The target is a DUF695 domain-containing protein from Flavobacteriales, with the sequence: MKKFNLLLLAILSFTFSTAQNNVVWEEVALNVDSGNAPYVLNLMDDFYSSIEMPEGTSVSLEAIYHSPKGSPTHIINFIGPVDGLVELRALRSGDTYDAYNSGVEKFATIQSIKGGQTLARFPGSDEEVFGAQEWSFNVKDQGKFGAAFLELMEVFKPTGYISLGAYTHGEKGETHYIYIMYKDQAAMLSFGPKNEAEAQAFEKFFSKTMSISDYNGSRTTVPVKTWN

The starting design is an 89-residue minibinder, with the sequence: GEIERRRREEKAENRVLKRFYRQLKRAFDGLGIFRFDKIFRLMKEMIDASEEKLNAPGPISEQDANNVEFYLFNLQLFVNFLQKELAKQ

Modelled complex:
């Protein structure tokens, strides 16, 4: 009984801690002509500076670089705990929000909306963020893919933030992503294994995942502004 | 119109992928035999898989082009690592 209680408590603590640490996000992809980007930024700044962001939440405007042809030009990304995002959605209503939204619609067209959550997060040593890449996949065996990713991250020591996540409502065919932050362009261009142990870990990851996943492309974003 | 523009985009992507493939294959061939047998085997597997799709008759499918792109990006990571290891000697 004593051993079973300790195990049950450990399982509950792990489950509770994991649930508390999950990050949920929603993304609105925009098509904005380059001359109109400052107007969108100013409208967002006026609105989001006028509200108190719920604890643990942020809203960001990001510019999209290195995207496939025909991709949106910007994204608005809403990130935080579930309760925070629910509260933030309630704040995005009423006359002030409606006026803001009408203004943004003059300069931008919504192309898509998607959302998801992180499954595993690995902070890097770098605090500065120049940009990020999202690598999207259709994963046929999520248990094997996730396990292979965790094994890779036991050895690979990234300088920037990396996460594995799942889409809750993604675009056609995608199920999971790997998200990587970089402090500068040099870090992005030099991403990869830095030593023999990491190179072997990368090899093992690809050997385990090539047959159970299809790549759906990547997207590079650069932060314009964040409100938190 | 749209069909013609899409065909041009597909052709351009295939040409870019073939150039990327040739660059990486040349780098791989220049490395020679290494102590990293499993890495070298995987790299050859990525090269062979890419060559198979790029040299098949007809236009490459979007999914195959995506997978080839992924193989070549990751092949570049291994080439970069191995070239740095050679430079230490």
């Amino acid at each position: 009984m004593k051993k079973f209680n300790l195990l049950l408590l450990a399982i509950l603590s792990f489950t509770f801690s994991t649930a508390q640490n999950n990050v949920v996000w929603e993304e609105v992809a925009l098509n904005v002509d380059s001359g109109n980007a400052p107007y969108v930024l100013n409208l967002m700044d006026d609105f989001y500076s006028s509200i108190e962001m719920p604890e643990g939440t942020s809203v960001s405007l990001e510019a999209i670089y290195h995207s496939p042809k025909g991709s949106p030009t910007h994204i608005i990304n809403f990130i935080g705990p579930v309760d925070g995002l629910v509260e933030l959605r309630a704040l995005r209503s009423g006359d002030t929000y409606d006026a803001y939204n009408s203004g943004v619609e003059k300069f931008a067209t919504i192309q898509s909306i998607k959302g998801g959550q992180t499954l595993a997060r690995f902070p890097g040593s770098d605090e500065e963020v120049f940009g990020a890449q999202e690598w999207s996949f259709n994963v046929k065996d999520q248990g094997k893919f996730g396990a292979a990713f965790l094994e890779l991250m036991e050895v690979f020591k990234p300088t920037g933030y990396i996460s594995l996540g799942a889409y809750t409502h993604g675009e056609k065919g995608e199920t999971h992503y790997i998200y990587i932050m970089y402090k500068d362009q040099a870090a992005m261009l030099s991403f990869g294994p830095k030593n023999e142990a990491e190179a072997q870990a990368f090899e093992k990851f690809f050997s385990k995942t090539m047959s159970i996943s299809d790549y759906n492309g990547s997207r590079t974003t650069v932060p314009v502004k964040t409100w938190n | 119109g749209e069909i013609e523009r899409r065909r041009r985009e597909e052709k351009a992507e295939n040409r870019v992928l073939k150039r990327f493939y040739r660059q990486l294959k040349r780098a791989f061939d220049g490395l020679g035999i290494f102590r990293f047998d499993k890495i070298f085997r995987l790299m050859k597997e990525m090269i062979d898989a890419s060559e198979e799709k790029l040299n098949a008759p007809g236009p490459i499918s979007e999914q195959d082009a995506n997978n080839v792109e992924f193989y070549l990006f990751n092949l570049q990571l291994f080439v970069n690592f191995l070239q740095k290891e050679l430079a230490k000697q």

The site comprises a target helix running from E196 to M210, the preceding loop around F191 to N195, and strand residues that include W135, F137, D214 and Y215. The binder meets it mainly through its second and third helices. All structures and binding effects described here are inferred by computation, not observed in experiments. Each mutant is compared with the working design, the best so far, which is initially the starting design.

Following the replacements E to V at position 69 and F to H at position 78, the binder is predicted to bind far less tightly. In its third helix, E69 only grazes target Y215, whereas F78 rests against target F202, E203 and F206. The mutant cannot be placed reliably on the target. A polar histidine may suit that aromatic patch poorly, although the two effects cannot be separated.

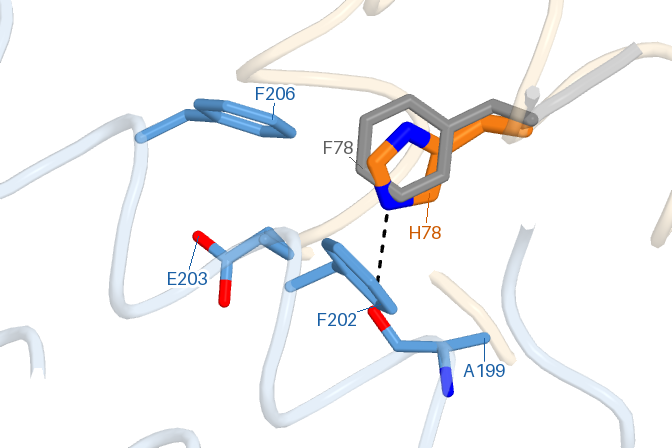
F to H at position 78, with the old side chain in gray, the new in orange, and target A199, F202, E203 and F206 in blue. Each close-up shows one of several predicted models, with close polar atoms joined by dashes; the text goes by what most predictions agree on, which may be fewer bonds.

The pairing of F to M at position 70 with F to V at position 73 counts as a loss for predicted binding. Binder F70 lies among target W135, F137, F206 and Y215, and methionine keeps these neighbours except F206. Valine still meets target W135, as F73 does, while binder L77 loses target G192. Removing both rings probably covers this aromatic surface less fully.

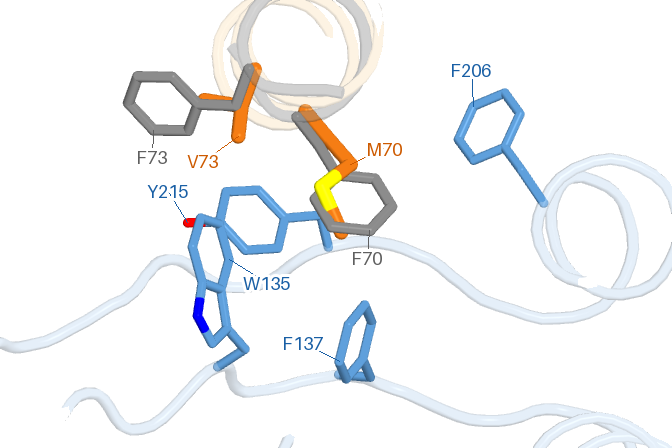
F to M at position 70 and F to V at position 73, beside target W135, F137, F206 and Y215.

For F to Y at position 70 with F to T at position 78, computed binding is far worse than that of the working design. Tyrosine retains the partners of F70. Threonine hydrogen-bonds to target E203 but no longer reaches F202 or F206, and binder K38 and I39 lose their hold on E203. The contacts point to position 78, where a hydrogen bond seems a poor exchange for aromatic packing.

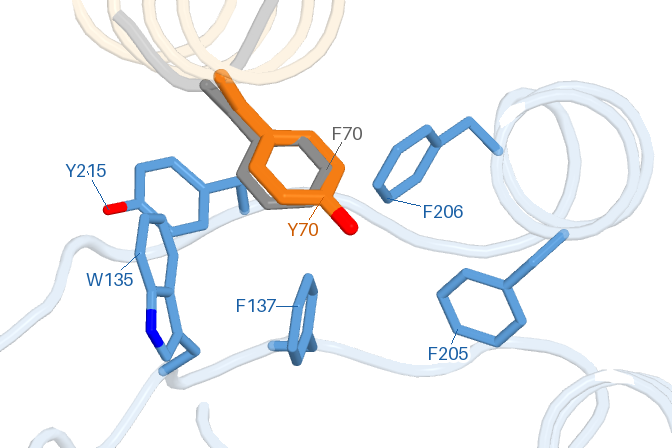
F to Y at position 70, among target W135, F137, F205, F206 and Y215.

With L to F at position 42 and F to L at position 81 in place, the binder is expected to bind much more weakly. Its L42, in the second helix, sits against target E203 and F206, and its F81, late in the third, covers target N195, E196 and A199. No dependable complex emerges for the mutant, so crowding at 42 and lost coverage at 81 remain conjectures.

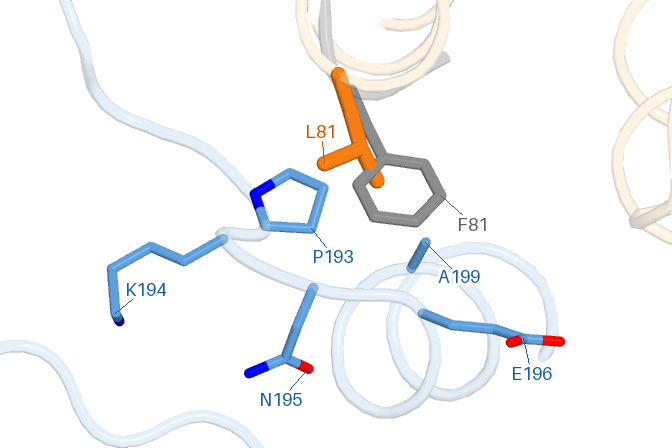
F to L at position 81, near target P193, N195, E196 and A199.

Modelling places E to R at position 9 with I to V at position 39 below the working design. Binder E9, in the first helix, brushes target K69, and arginine finds no lasting partner. In the second helix, valine keeps isoleucine's contacts with target A199 and E203 but loses Q200, while binder F81 gains target K194. Either the shorter side chain or a positive charge near K69 could be responsible.

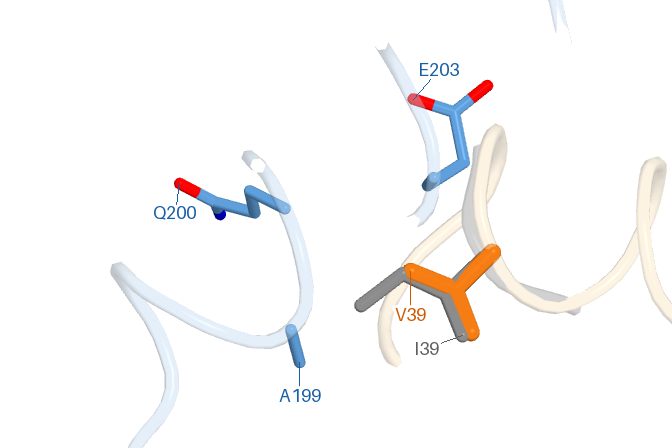
I to V at position 39, facing target A199, Q200 and E203.

Combining I to V at position 39 with F to P at position 81 makes predicted binding far weaker. Both original residues touch target A199, near the start of the target helix, and the mutant has no trustworthy bound arrangement. Proline removes the aromatic ring and a backbone hydrogen-bond donor, so it may disturb both the packing and the binder's helix.

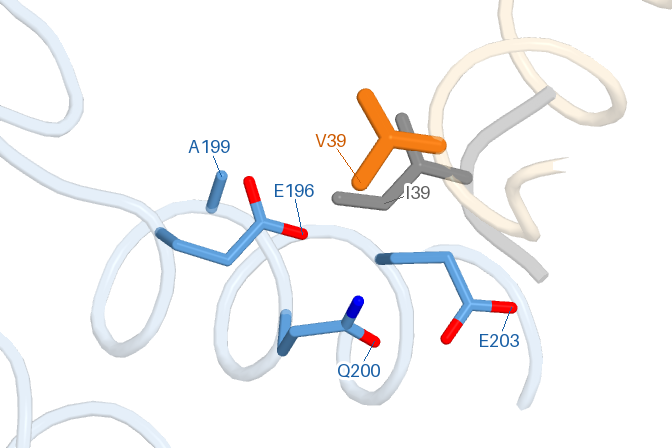
I to V at position 39, with target E196, A199, Q200 and E203.

After F to H at position 34 and N to P at position 74, the binder is predicted to bind far more tightly, and this mutant becomes the working design. Loop position 34 has no persistent target contact before or after. In the third helix, proline touches target F206 as asparagine does, and a nonpolar side chain plausibly suits that ring better, despite proline's usual cost in a helix. Elsewhere, binder R35, E69 and F73 gain packing against target E196, Y215 and F191, respectively, while L77 loses target G192. Neither replacement can be credited alone.

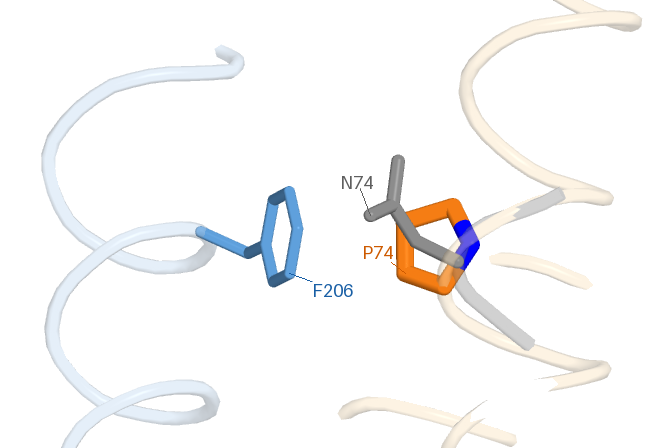
N to P at position 74, next to target F206.

R to Y at position 35 with Q to I at position 63 amounts to a heavy loss in modelled binding. In the working design, loop residue R35 forms a salt bridge with target E196 and a backbone hydrogen bond to Q200. Binder Q63, in the third helix, lies against target D214 and hydrogen-bonds to the backbone of Y215. The mutant's placement is uncertain, but tyrosine lacks the charge and isoleucine the polar side chain, which may explain the decline.

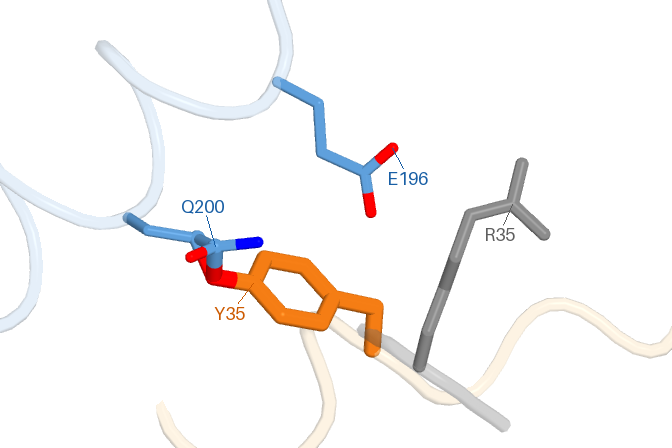
R to Y at position 35, near target E196 and Q200.

For Q to E at position 23 with P to A at position 74, computed binding is better than that of the working design, and both replacements are carried forward. Position 23, in the first helix, engages the target in neither form. Alanine preserves the contact with target F206, and binder L77 gains target G192 and P193, although Q63 loses its bond to target Y215. Alanine probably offers a compact nonpolar surface with less helical strain, but a contribution from E23 cannot be excluded.

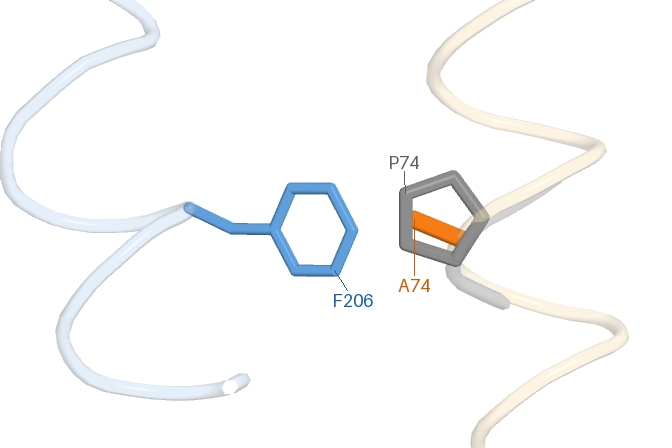
P to A at position 74, next to target F206.

With F to L at position 70 and L to K at position 77, the binder is expected to bind about as well as before, and the working design stands. Leucine keeps target W135, F206 and Y215 but loses F137. Further along the third helix, lysine trades packing against target G192, P193 and F202 for contact with F191 and a hydrogen bond to its backbone. The replacements may each be tolerated, or they may offset one another.

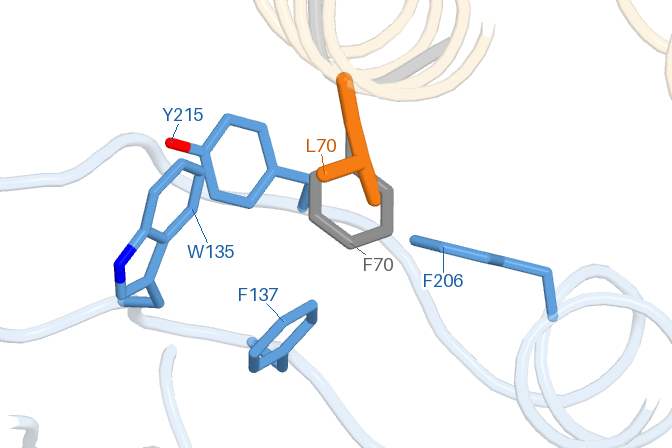
F to L at position 70, among target W135, F137, F206 and Y215.

The prediction puts I to V at position 39 with F to Q at position 78 below the working design. Valine keeps target E203 but loses A199. Glutamine hydrogen-bonds to the backbone of A199 while giving up the packing against target F202, E203 and F206, and binder L77 leaves target G192 and P193. Again, a new polar bond appears not to repay the lost nonpolar contact.

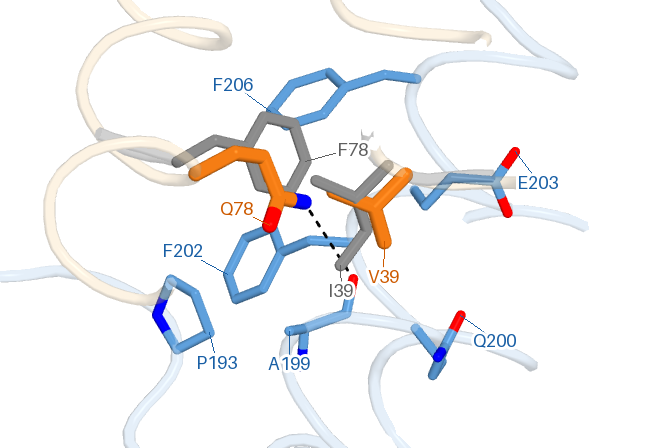
F to Q at position 78 and I to V at position 39, with target A199, F202, E203 and F206.

N to A at position 14 with K to L at position 53 is roughly neutral for predicted binding and is not retained. These positions, in the binder's first and second helices, make no sustained contact with the target in either design, which is consistent with the result.

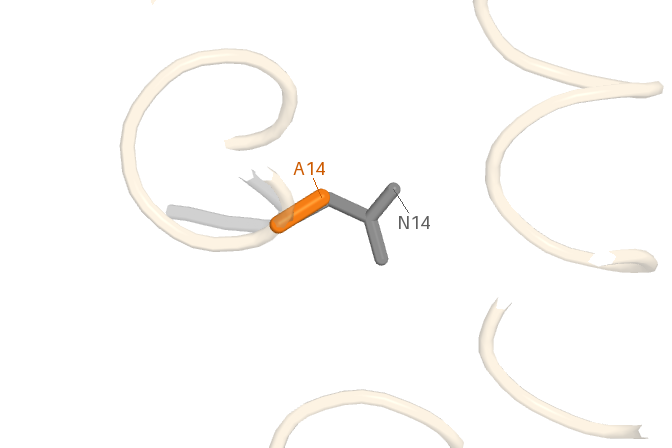
N to A at position 14, with no target residue close enough to be drawn.

For R to E at position 8 with D to S at position 64, computed binding about equals that of the working design, which is kept. Neither the old nor the new residues, in the first and third helices, hold on to the target, so their charges seem to matter little.

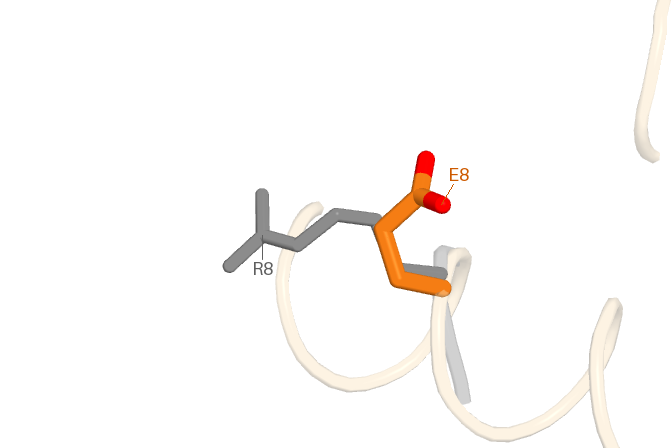
R to E at position 8, with no target residue near enough to show.

With F to N at position 78 and F to K at position 81, the binder is expected to bind far worse. These two rings span the target from P193 in the loop to F206 in the helix, and without them no credible bound structure is found. Polar side chains presumably cannot supply the same broad packing surface.

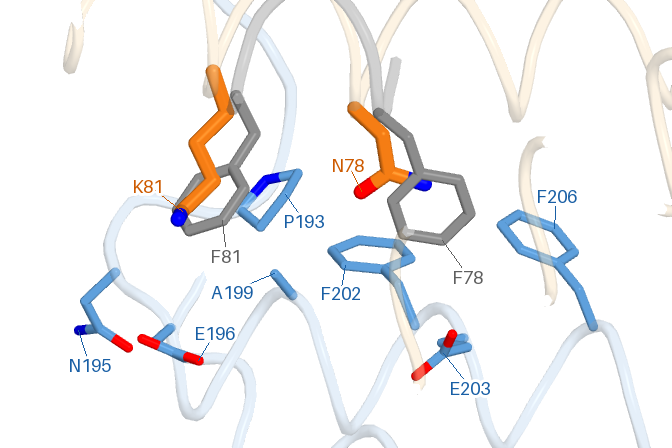
F to N at position 78 and F to K at position 81, along target P193, E196, A199, F202 and F206.

Modelling places A to E at position 12 with K to S at position 38 about level with the working design, so neither is adopted. Position 12, in the first helix, stays out of steady contact. In the second helix, lysine's packing against target E203 gives way to a serine hydrogen bond with Q200, which binder I39 now also touches. The exchange appears roughly even.

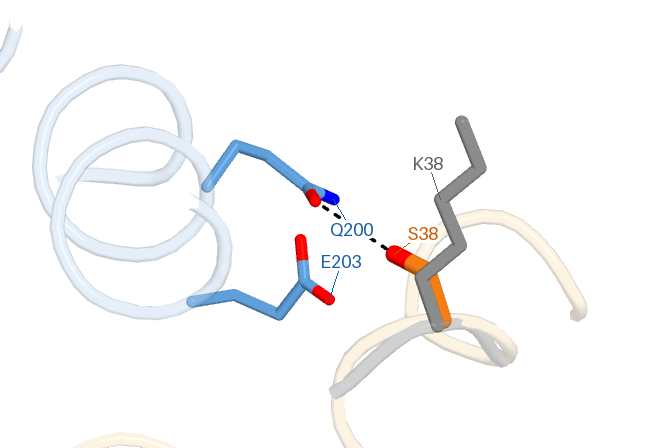
K to S at position 38, beside target Q200 and E203.

The best design overall carries Q to E at position 23, F to H at position 34 and N to A at position 74. It has a confidently modelled interface and is predicted to bind far better than the starting design. Its sequence is: GEIERRRREEKAENRVLKRFYRELKRAFDGLGIHRFDKIFRLMKEMIDASEEKLNAPGPISEQDANNVEFYLFALQLFVNFLQKELAKQ

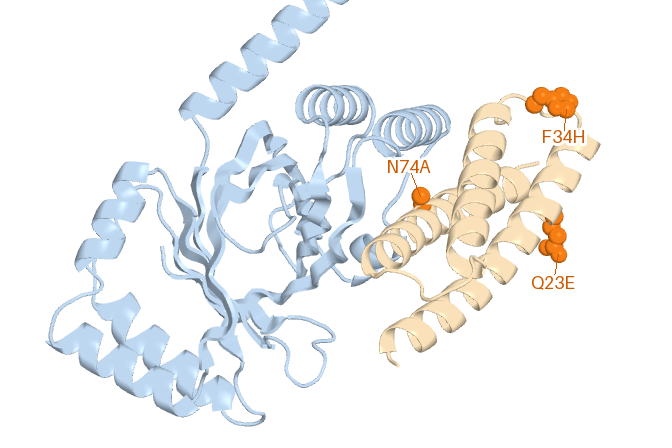
The final complex, with the target in pale blue, the binder in pale orange, and side chains that differ from the start as orange spheres.

Against this target, the predictions favor a nonpolar face on the binder's third helix. F70 and F73 cover the aromatic surface around target W135, a small nonpolar residue at 74, alanine in the best design, meets target F206, and L77, F78 and F81 follow the target helix and loop. Leucine at 70 with lysine at 77 is tolerated. From the second helix, I39, L42 and M46 add hydrophobic support. Polar residues serve at the ends, with binder R35 pairing with target E196, and binder Q63 and N67 hydrogen-bonding to target D214.

The predictions disfavor polar residues at 78, loss of the ring at 81, valine at 39, and removing R35 and Q63 together, although every such replacement is tested only alongside another. The mutants altered solely away from the interface leave predicted binding about the same.